# Sequence changes in a 90-residue minibinder against an anti-anti-sigma factor

The target was the anti-anti-sigma factor from *Actinomadura*, possibly one domain of it.

Target sequence: MNTTYTTQGHTDIHPRVVLSVVRRPSFTVAALQGDLDLVTAPALRDGLLALLHPGQRMLVLDLSQLWFCDAAGISALISVWHRALALGVSMRLASPRSHVARILVDAVLEHGLRTYSTLPRALQQPLPPALEPAAV

Starting minibinder sequence: MTRDEAIAEAERVLREAIDAGSDDFSVTPPGAPPGAVVRVRIPAELPDGPVIREKLAIVPGEAAEQLAEIARDVLEQLRREMREELRRRR

Folding the sequences together gives this model.
């Protein structure tokens, strides 16, 4: 009997989603890579929530490498958006792939979560005007 | 290797590679189903101000024995991205 020893390739196990963040004093860019679904959404939501603070002006999510997003993923993004709104942080989505953009349509229409075709366009949009104090 | 041992090894890899406090990295279970979250954070001072680069990777429970390798890869990706940013700003 011939015993053939075959070394299989290493298991290509990768993170299901990676969040890559650049935090600057006036804005934060968070790039999502991978799949946003029922398994990954709670941890990703918590990671994004941790990026929000009251002195921040803008959070931009770069979705160009988000390959999959379902209803659980959308709910996570909406949860982060509600918190951003409560803190006065402008949250913007950039570069969703076409199938992700289709799933986002309801979130845009129902909640006003702004989506842009490119990251530079998302960064160039003006911030909402601050509420001016009432005259004495 | 148990899951707790895999987490401890990943934390050892990150601690040895990053001379930093506990806030600069973590390896935590995300809950049920079991898995891990690898987080690495590197602050830097750039000419136009301070910046923090951070990477968070969600690792499935079936990959727990590879956590140290994944943590090493996350750190290397983050370092590579920082080197590229510094080079672009020259």
């Amino acid at each position: 009997m011939n015993t053939t020893y075959t070394t299989q390739g290493h298991t290509d196990i990768h993170p299901r989603v990676v969040l890559s963040v650049v935090r600057r004093p006036s804005f934060t860019v968070a790039a999502l890579q991978g799949d946003l679904d029922l398994v990954t959404a709670p941890a990703l939501r918590d990671g994004l929530l941790a990026l929000l603070h009251p002195g921040q002006r803008m959070l931009v999510l770069d979705l160009s490498q988000l390959w999959f997003c379902d209803a659980a993923g959308i709910s996570a993004l909406i949860s982060v958006w509600h918190r951003a709104l409560a803190l006065g942080v402008s949250m913007r989505l950039a570069s969703p792939r076409s199938h992700v953009a289709r799933i986002l349509v309801d979130a845009v229409l129902e909640h006003g979560l702004r989506t842009y075709s490119t990251l530079p366009r998302a960064l160039q949009q003006p911030l909402p005007p601050a509420l001016e104090p009432a005259a004495v | 290797m148990t899951r707790d041992e895999a987490i401890a090894e990943a934390e050892r890899v990150l601690r040895e590679a990053i001379d930093a406090g506990s806030d600069d990295f973590s390896v935590t279970p995300p809950g049920a189903p079991p898995g891990a979250v690898v987080r690495v954070r590197i602050p830097a001072e750039l000419p136009d101000g301070p910046v923090i680069r951070e990477k968070l990777a969600i690792v499935p429970g079936e990959a727990a024995e590879q956590l140290a390798e994944i943590a090493r890869d996350v750190l290397e990706q983050l370092r590579r991205e920082m080197r590229e940013e510094l080079r672009r700003r020259r």

All structures and binding outcomes described here were computed, not measured.

## Glu54 to Thr and Ile58 to Ala

Replacing Glu54 with Thr and Ile58 with Ala, both on the binder's third strand, was computed to be strongly unfavorable against the starting design, which remained the best design so far. Ile58 had lain against target Val17, Thr40, Ala43 and Leu44, while Glu54 had covered Val21; the backbones of both had hydrogen-bonded to the target strand. The variant had no reliable predicted placement. Alanine's smaller side chain probably filled the greasy site around Leu44 poorly, though the two replacements were not separated.

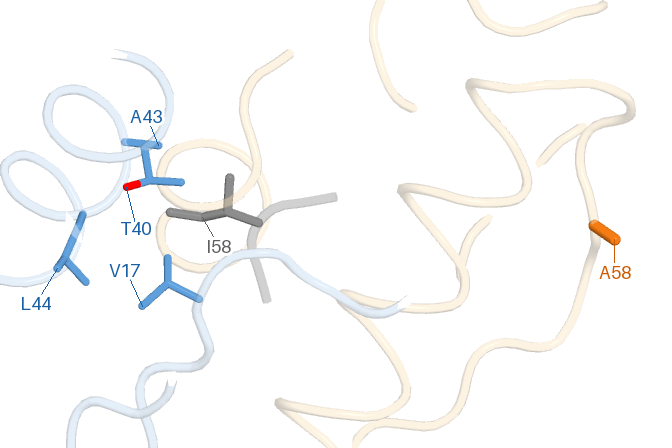
Close-up of Ile58 to Ala, with the variant laid onto the earlier design's pose: old side chain gray, new one orange, and target Val17, Thr40, Ala43 and Leu44 blue. Dashes in these pictures mark polar contacts in a single prediction; some don't hold up in repeat predictions, and the text doesn't count them.

## Val51 to Ser and Arg53 to Lys

With Val51 changed to Ser and Arg53 to Lys, the third-strand variant ranked far lower than the best design so far, and neither replacement was kept. Val51 had rested on target Arg24 and Arg53 on Val22. The model could not settle on a pose for the variant. Serine is smaller and more polar than valine, which may have cost cover over Arg24; lysine kept the positive charge, so charge alone does not account for the result.

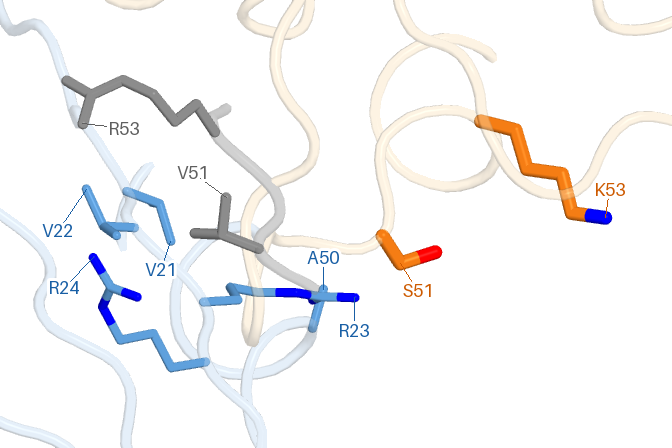
Close-up of Val51 to Ser and Arg53 to Lys, laid onto the earlier design's pose, with target Val21, Val22, Arg23, Arg24 and Ala50.

## Leu46 to Met, Ile52 to Thr and Glu54 to Gly

This variant combined Leu46 to Met in a loop with Ile52 to Thr and Glu54 to Gly on strand 3. It underperformed the best design so far in silico by a large margin, so the starting design was retained. Leu46 had only grazed target Arg24. Ile52 had covered Arg23 and Glu54 had covered Val21, each also pairing through its backbone. No trustworthy complex was predicted afterwards. Threonine and glycine offer less nonpolar surface, a plausible but unisolated cause.

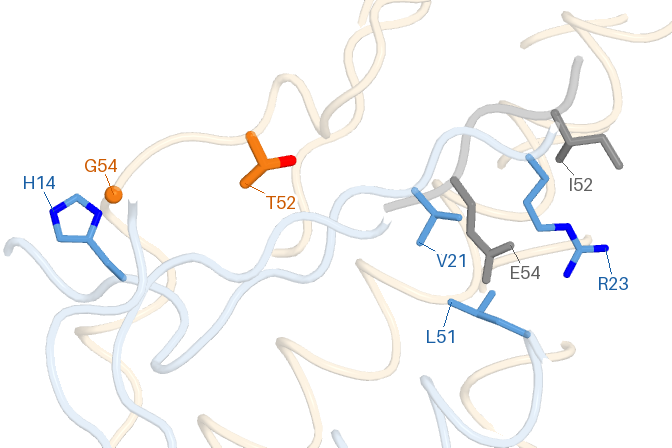
Close-up of Glu54 to Gly and Ile52 to Thr, laid onto the earlier design's pose, with target His14, Val21, Arg23 and Leu51.

## Ile52 to Gln and Lys55 to Val

Gln at position 52 and Val at position 55 were expected to hurt binding badly, and the best design so far did not change. In that design, Ile52 covered target Arg23, while Lys55 lay along Val18 and hydrogen-bonded to Ser20. The binding mode of the variant was left unresolved. Valine cannot offer a side-chain hydrogen bond, so the link to Ser20 may have been lost; glutamine also made position 52 more polar.

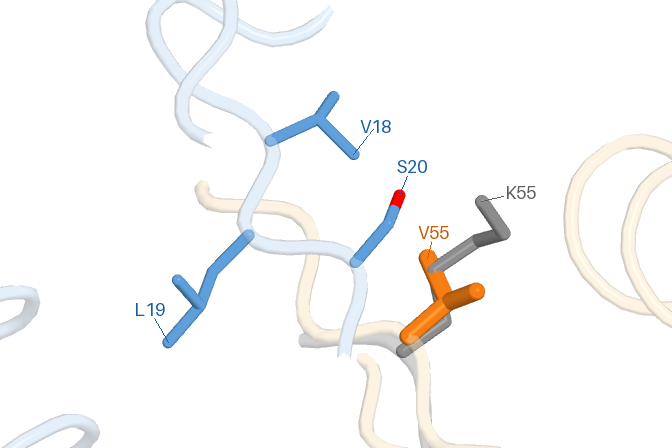
Close-up of Lys55 to Val, with target Val18, Leu19 and Ser20.

## Leu56 to Tyr and Glu85 to Trp

Leu56 on strand 3 became Tyr, and Glu85 on helix 2 became Trp. The modelled interaction got much weaker, and both original residues stayed. Leu56 had hydrogen-bonded to target Leu19 through its backbone, and Glu85 had formed a salt bridge with Arg24. The variant yielded no dependable arrangement. Uncharged tryptophan cannot replace that salt bridge, which probably contributed, although the bulkier, aromatic tyrosine may also have mattered.

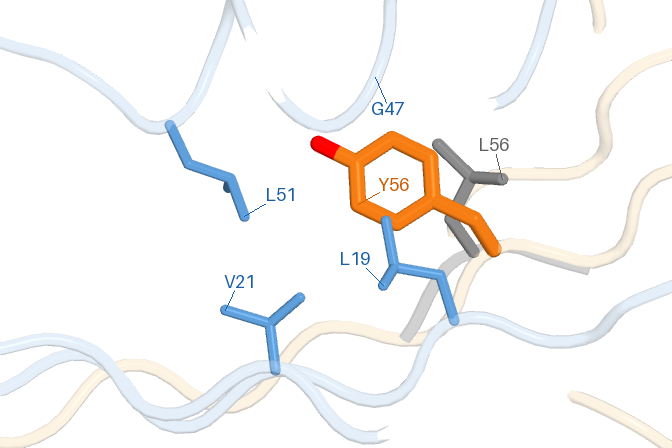
Close-up of Leu56 to Tyr, with target Leu19, Val21, Gly47 and Leu51.

## Glu54 to Gln and Lys55 to Gln

Glutamine was placed at both 54 and 55, neighbors on the third strand. The pair ranked far lower than the best design so far and was dropped. Glu54 had covered target Val21; Lys55 had touched Val18 and hydrogen-bonded to Ser20. With glutamines there, the predicted docking was no longer certain. Both replacements stayed polar but removed a charge, which suggests that polarity alone was not enough at this pair of positions.

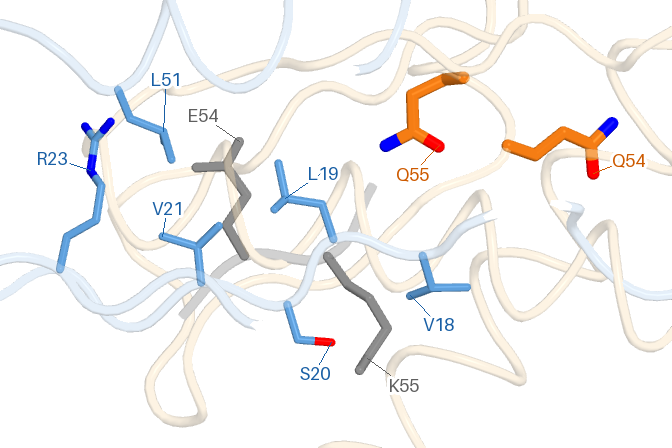
Close-up of Glu54 to Gln and Lys55 to Gln, laid onto the earlier design's pose, with target Val18, Leu19, Ser20, Val21, Arg23 and Leu51.

## Ile58 to Leu and Gln66 to Tyr

Ile58 was replaced with Leu on strand 3 and Gln66 with Tyr in a loop. The combination was computed to be highly unfavorable, leaving the best design so far in place. Ile58 had sat among target Val17, Thr40, Ala43 and Leu44, and Gln66 had rested on Ile13. The new contacts could not be assigned with confidence. Leucine is as nonpolar as isoleucine but differently branched, so shape may have mattered at 58; the much larger Tyr66 is an equally open explanation.

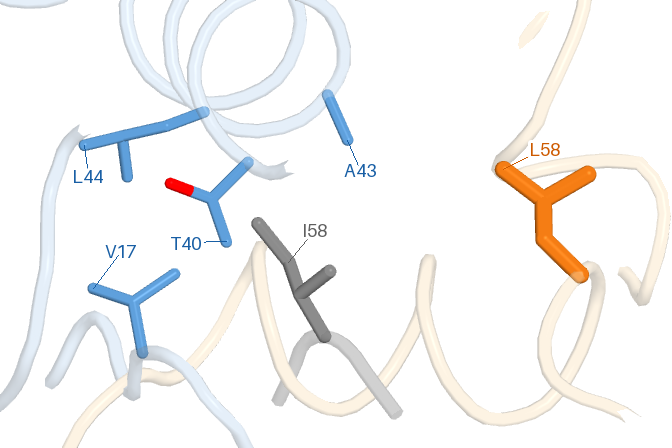
Close-up of Ile58 to Leu, laid onto the earlier design's pose, with target Val17, Thr40, Ala43 and Leu44.

## Ile52 to Val and Glu54 to Asn

Val52 and Asn54 together were expected to hurt severely, and neither was carried forward. The residues they replaced had covered target Arg23 and Val21 respectively, with backbone hydrogen bonds to the same two residues. The prediction did not fix the variant at the site. Asparagine is shorter than glutamate and lacks its negative charge, a possible handicap beside Arg23, while valine was only a modest trim.

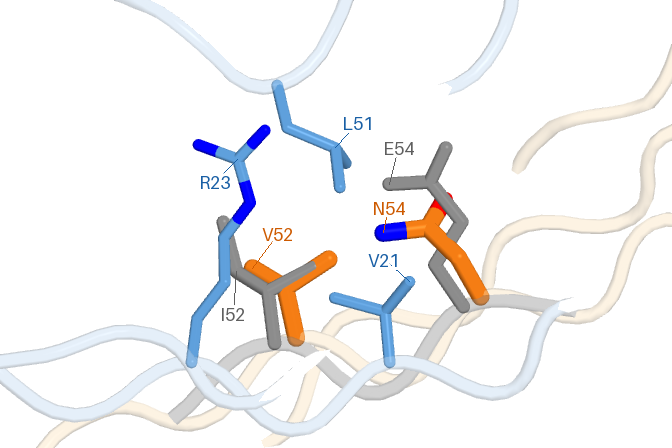
Close-up of Glu54 to Asn and Ile52 to Val, with target Val21, Arg23 and Leu51.

## Ile52 to Leu, Glu54 to Met and Glu85 to Lys

Here Ile52 became Leu, Glu54 became Met, and Glu85 on helix 2 became Lys. The variant fell far below the best design so far in predicted ranking, so all three originals were retained. Glu85 had paired with target Arg24, while Ile52 and Glu54 had covered Arg23 and Val21. No pose could be relied upon after the change. Lysine would have set positive charge against positive charge at Arg24, a likely penalty, but its share cannot be separated out.

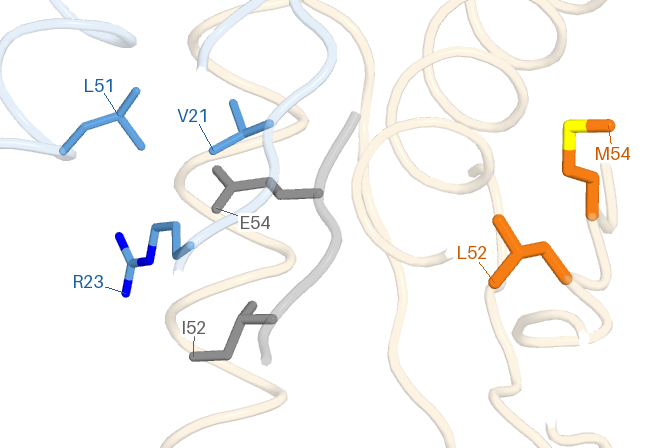
Close-up of Glu54 to Met and Ile52 to Leu, laid onto the earlier design's pose, with target Val21, Arg23 and Leu51.

## Ala57 to Val and Arg89 to Trp

Ala57 on strand 3 was changed to Val, and Arg89 on helix 2 to Trp. This variant outperformed the best design so far in silico and replaced it, carrying both changes forward. Ala57 had touched only target Pro15, whereas Val57 reached Pro15 and Val18. Arg89 had placed like charge near Arg24; Trp89 made no steady contact. Binder Ile70 also gained packing on Ile13. Extra nonpolar contact and relief of repulsion are both reasonable explanations, and they were not separated.

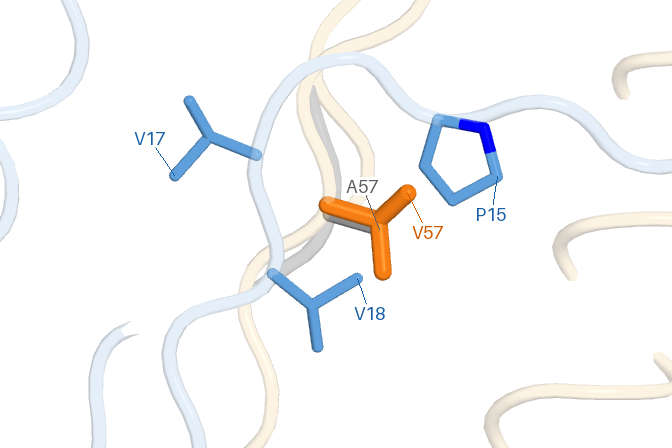
Close-up of Ala57 to Val, with target Pro15, Val17 and Val18.

## Leu46 to Pro, Lys55 to Tyr and Val57 to Ile

Pro46, Tyr55 and Ile57 were introduced together into the new best design. The modelled interaction became much weaker, and the design with Val57 and Trp89 stayed in the lead. Leu46 had made only slight contact with target Arg24; Lys55 had used Val18 and Ser20, and Val57 had used Pro15 and Val18. The variant's placement was too uncertain to interpret. Tyrosine removed the positive charge at 55, one possible cause among three.

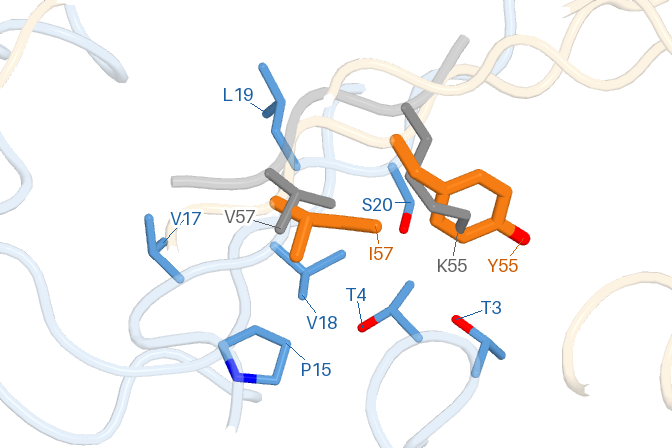
Close-up of Lys55 to Tyr and Val57 to Ile, with target Thr3, Thr4, Pro15, Val17, Val18, Leu19 and Ser20.

## Arg39 to Ala and Leu46 to Pro

Arg39 on strand 2 became Ala, and Leu46 again became Pro. The result ranked far lower than the best design so far, and neither replacement was adopted. Arg39 had no steady contact with the target, and Leu46 had only brushed Arg24. A firm pose was missing for the variant. Such sparse contacts do not explain so large a predicted loss.

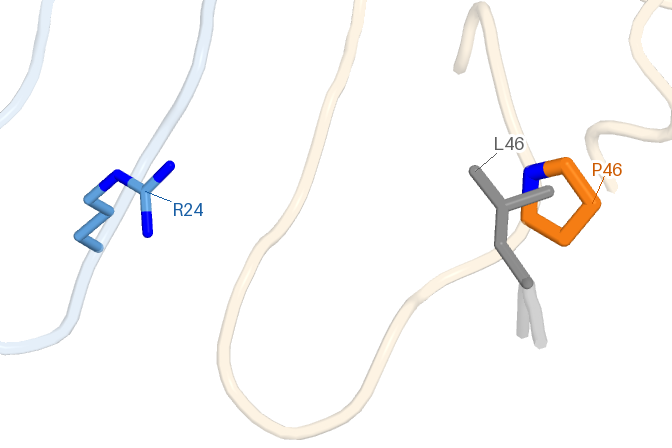
Close-up of Leu46 to Pro, with target Arg24.

## Arg53 to Glu and Lys55 to Leu

Glu53 and Leu55, both on strand 3, were computed to be strongly unfavorable, and the best design so far was kept. Arg53 had covered target Val22, while Lys55 had touched Val18 and hydrogen-bonded to Ser20. The model gave no convincing position for the variant. Leucine has no polar group to offer Ser20, which may explain part of the loss; the charge reversal at 53 may have contributed too.

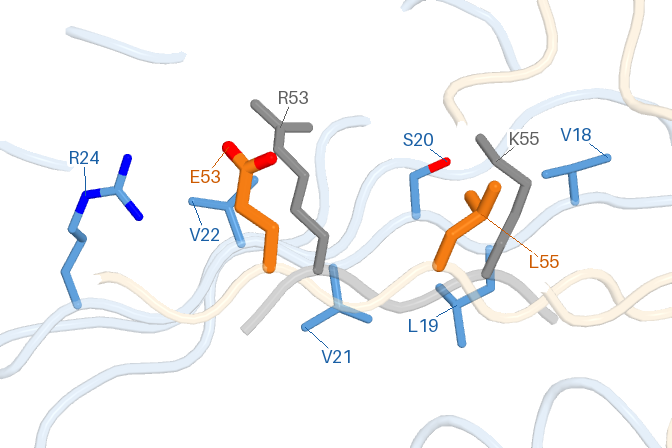
Close-up of Lys55 to Leu and Arg53 to Glu, with target Val18, Leu19, Ser20, Val21, Val22 and Arg24.

## Pro50 to Leu and Gln66 to Ser

Pro50 at strand 3 was replaced with Leu, and loop residue Gln66 with Ser. The variant ranked higher and became the best design so far, with both replacements retained. Pro50 had packed on target Pro25; Leu50 made only light contact with Arg23, Arg24 and Pro25. Gln66 had barely met Ile13, and Ser66 had no lasting contact. Salt bridges from Asp48 to Arg24 and from Glu54 to Arg23 disappeared, as did Val51's packing on Arg24, while Arg53 and Arg88 came near Arg24 with like charge. These contacts do not explain the predicted gain.

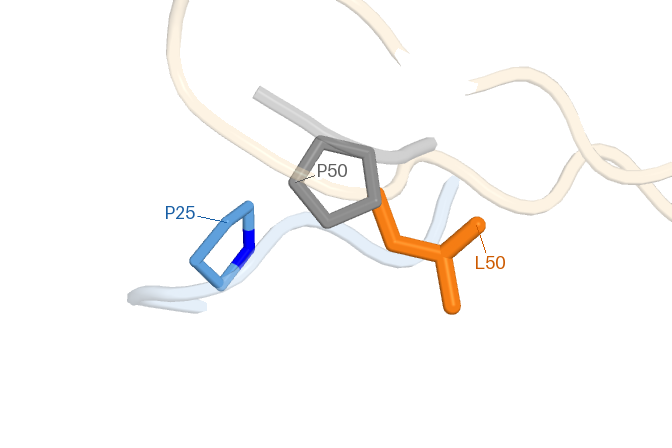
Close-up of Pro50 to Leu, with target Pro25.

## Gly31 to Ser, Pro33 to Val and Val57 to Leu

Loop replacements Gly31 to Ser and Pro33 to Val were joined by Val57 to Leu on strand 3. The variant was computed to be unfavorable, and the best design so far stood. Ser31, like Gly31, had no steady target contact; Val33 just reached target Val39. Leu57 still covered Pro15 and Val18, and the like-charge approach of Arg88 to Arg24 vanished. The contacts therefore leave the lower ranking unexplained.

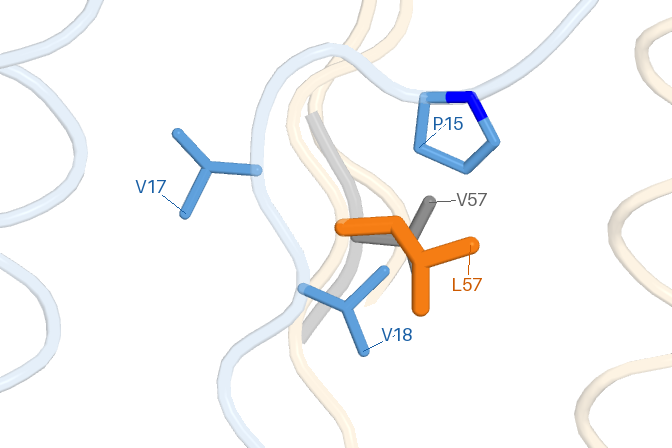
Close-up of Val57 to Leu, with target Pro15, Val17 and Val18.

## Lys55 to Arg, Ala63 to Asp and Ala64 to Leu

Arg55 on strand 3 was combined with loop residues Asp63 and Leu64. The modelled interaction got stronger, and all three replacements entered the best design so far. Arg55 preserved Lys55's packing on target Val18 and its hydrogen bond to Ser20. Ala63's packing on Ile13 gave way to a light touch on His14 by Asp63; position 64 had no steady contact before or after. Arg88 no longer crowded Arg24 with like charge, which may have helped, but no single replacement can be credited.

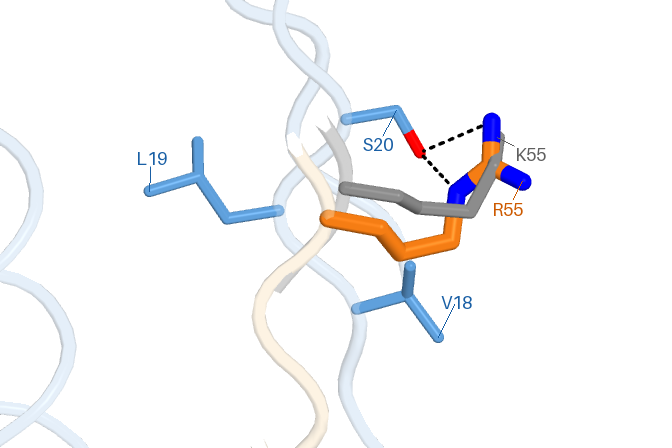
Close-up of Lys55 to Arg, with target Val18, Leu19 and Ser20.

## Pro33 to Ile, Glu69 to Arg and Asp73 to Glu

Ile33 in a loop, with Arg69 and Glu73 on helix 2, underperformed the best design so far in silico, and none of the three was kept. Ile33 touched target Val39 as lightly as Pro33 had. Positions 69 and 73 lacked steady contacts both before and after. The interface gives no clear reason for the predicted decline.

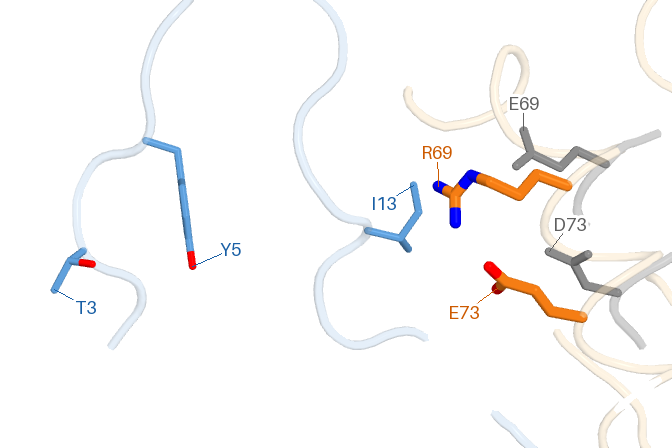
Close-up of Asp73 to Glu and Glu69 to Arg, with target Thr3, Tyr5 and Ile13.

## Ile52 to Val and Leu56 to Lys

Val52 and Lys56 were introduced on strand 3. Together they were expected to hurt binding greatly, so the best design so far kept Ile52 and Leu56. Val52 maintained the backbone hydrogen bond and packing with target Arg23. Lys56 likewise maintained both kinds of contact with Leu19 and added packing on Gly47, while Val51 regained Arg24. A charged side chain in place of a nonpolar one against Leu19 may have been costly, but the contacts do not account for the size of the loss.

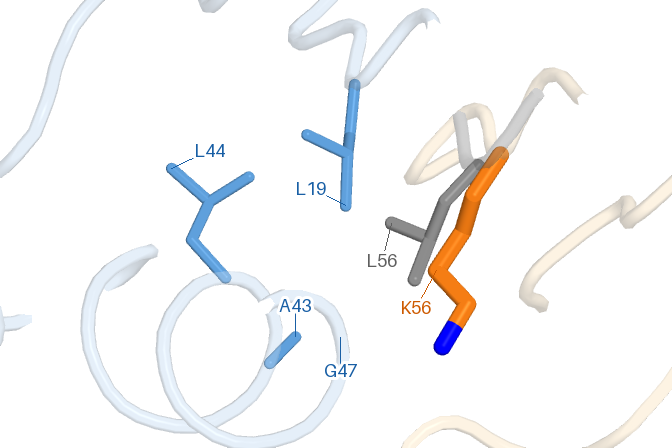
Close-up of Leu56 to Lys, with target Leu19, Ala43, Leu44 and Gly47.

## Overall best design

The best design overall carried Leu50, Arg55, Val57, Asp63, Leu64, Ser66 and Trp89. It ranked far higher than the starting design, with a confidently predicted interface.

Final minibinder sequence: MTRDEAIAEAERVLREAIDAGSDDFSVTPPGAPPGAVVRVRIPAELPDGLVIRERLVIVPGEDLESLAEIARDVLEQLRREMREELRRWR

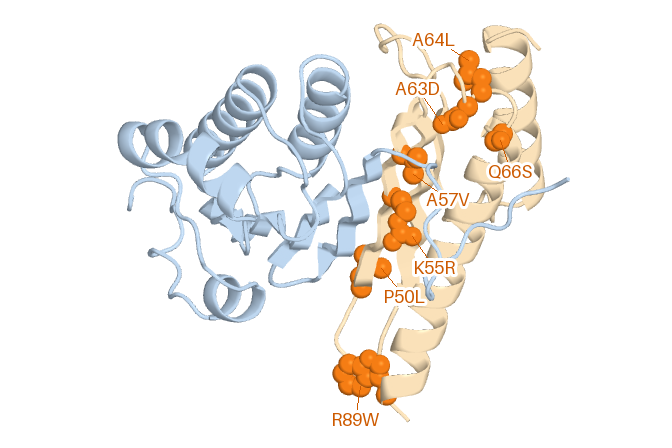
The whole final complex, with the target pale blue, the binder pale orange, and side chains that differ from the start shown as orange spheres.

## What this target wants from a binder

The predictions favored a third binder strand, centered on positions 52 to 58, that paired through its backbone with target residues 17 to 23. Its side chains still mattered. Position 58 favored isoleucine against Val17, Thr40, Ala43 and Leu44; variants with alanine or leucine there fell sharply, though always alongside another change. Isoleucine at 52 and leucine at 56 were likewise the safest choices, since every variant that altered either one ranked far lower.

Position 55 favored a long, positively charged side chain that could cover Val18 and hydrogen-bond to Ser20. Lysine and arginine both did so, whereas variants with valine, glutamine, tyrosine or leucine did poorly. At 57, valine was the best-supported choice: it reached more of the target than alanine, and the variants with isoleucine or leucine brought no gain.

Target Arg23 and Arg24 favored negative charge nearby. Glu85 kept its salt bridge with Arg24 in the final design, and variants that lost this glutamate fared badly. Glutamate at 54 was also worth keeping, although its salt bridge with Arg23 was not essential to the predicted gains. Added positive charge near these arginines looked like a risk, not an absolute bar, because Arg41 and Arg53 remained close to them in the final design.

Leu46, Val51 and Arg53 were also best left alone on this evidence, though none was tested singly. The gains that came with changes at 50, 63, 64, 66 and 89 belonged to combinations, so those residues are better read as compatible choices than as proven causes.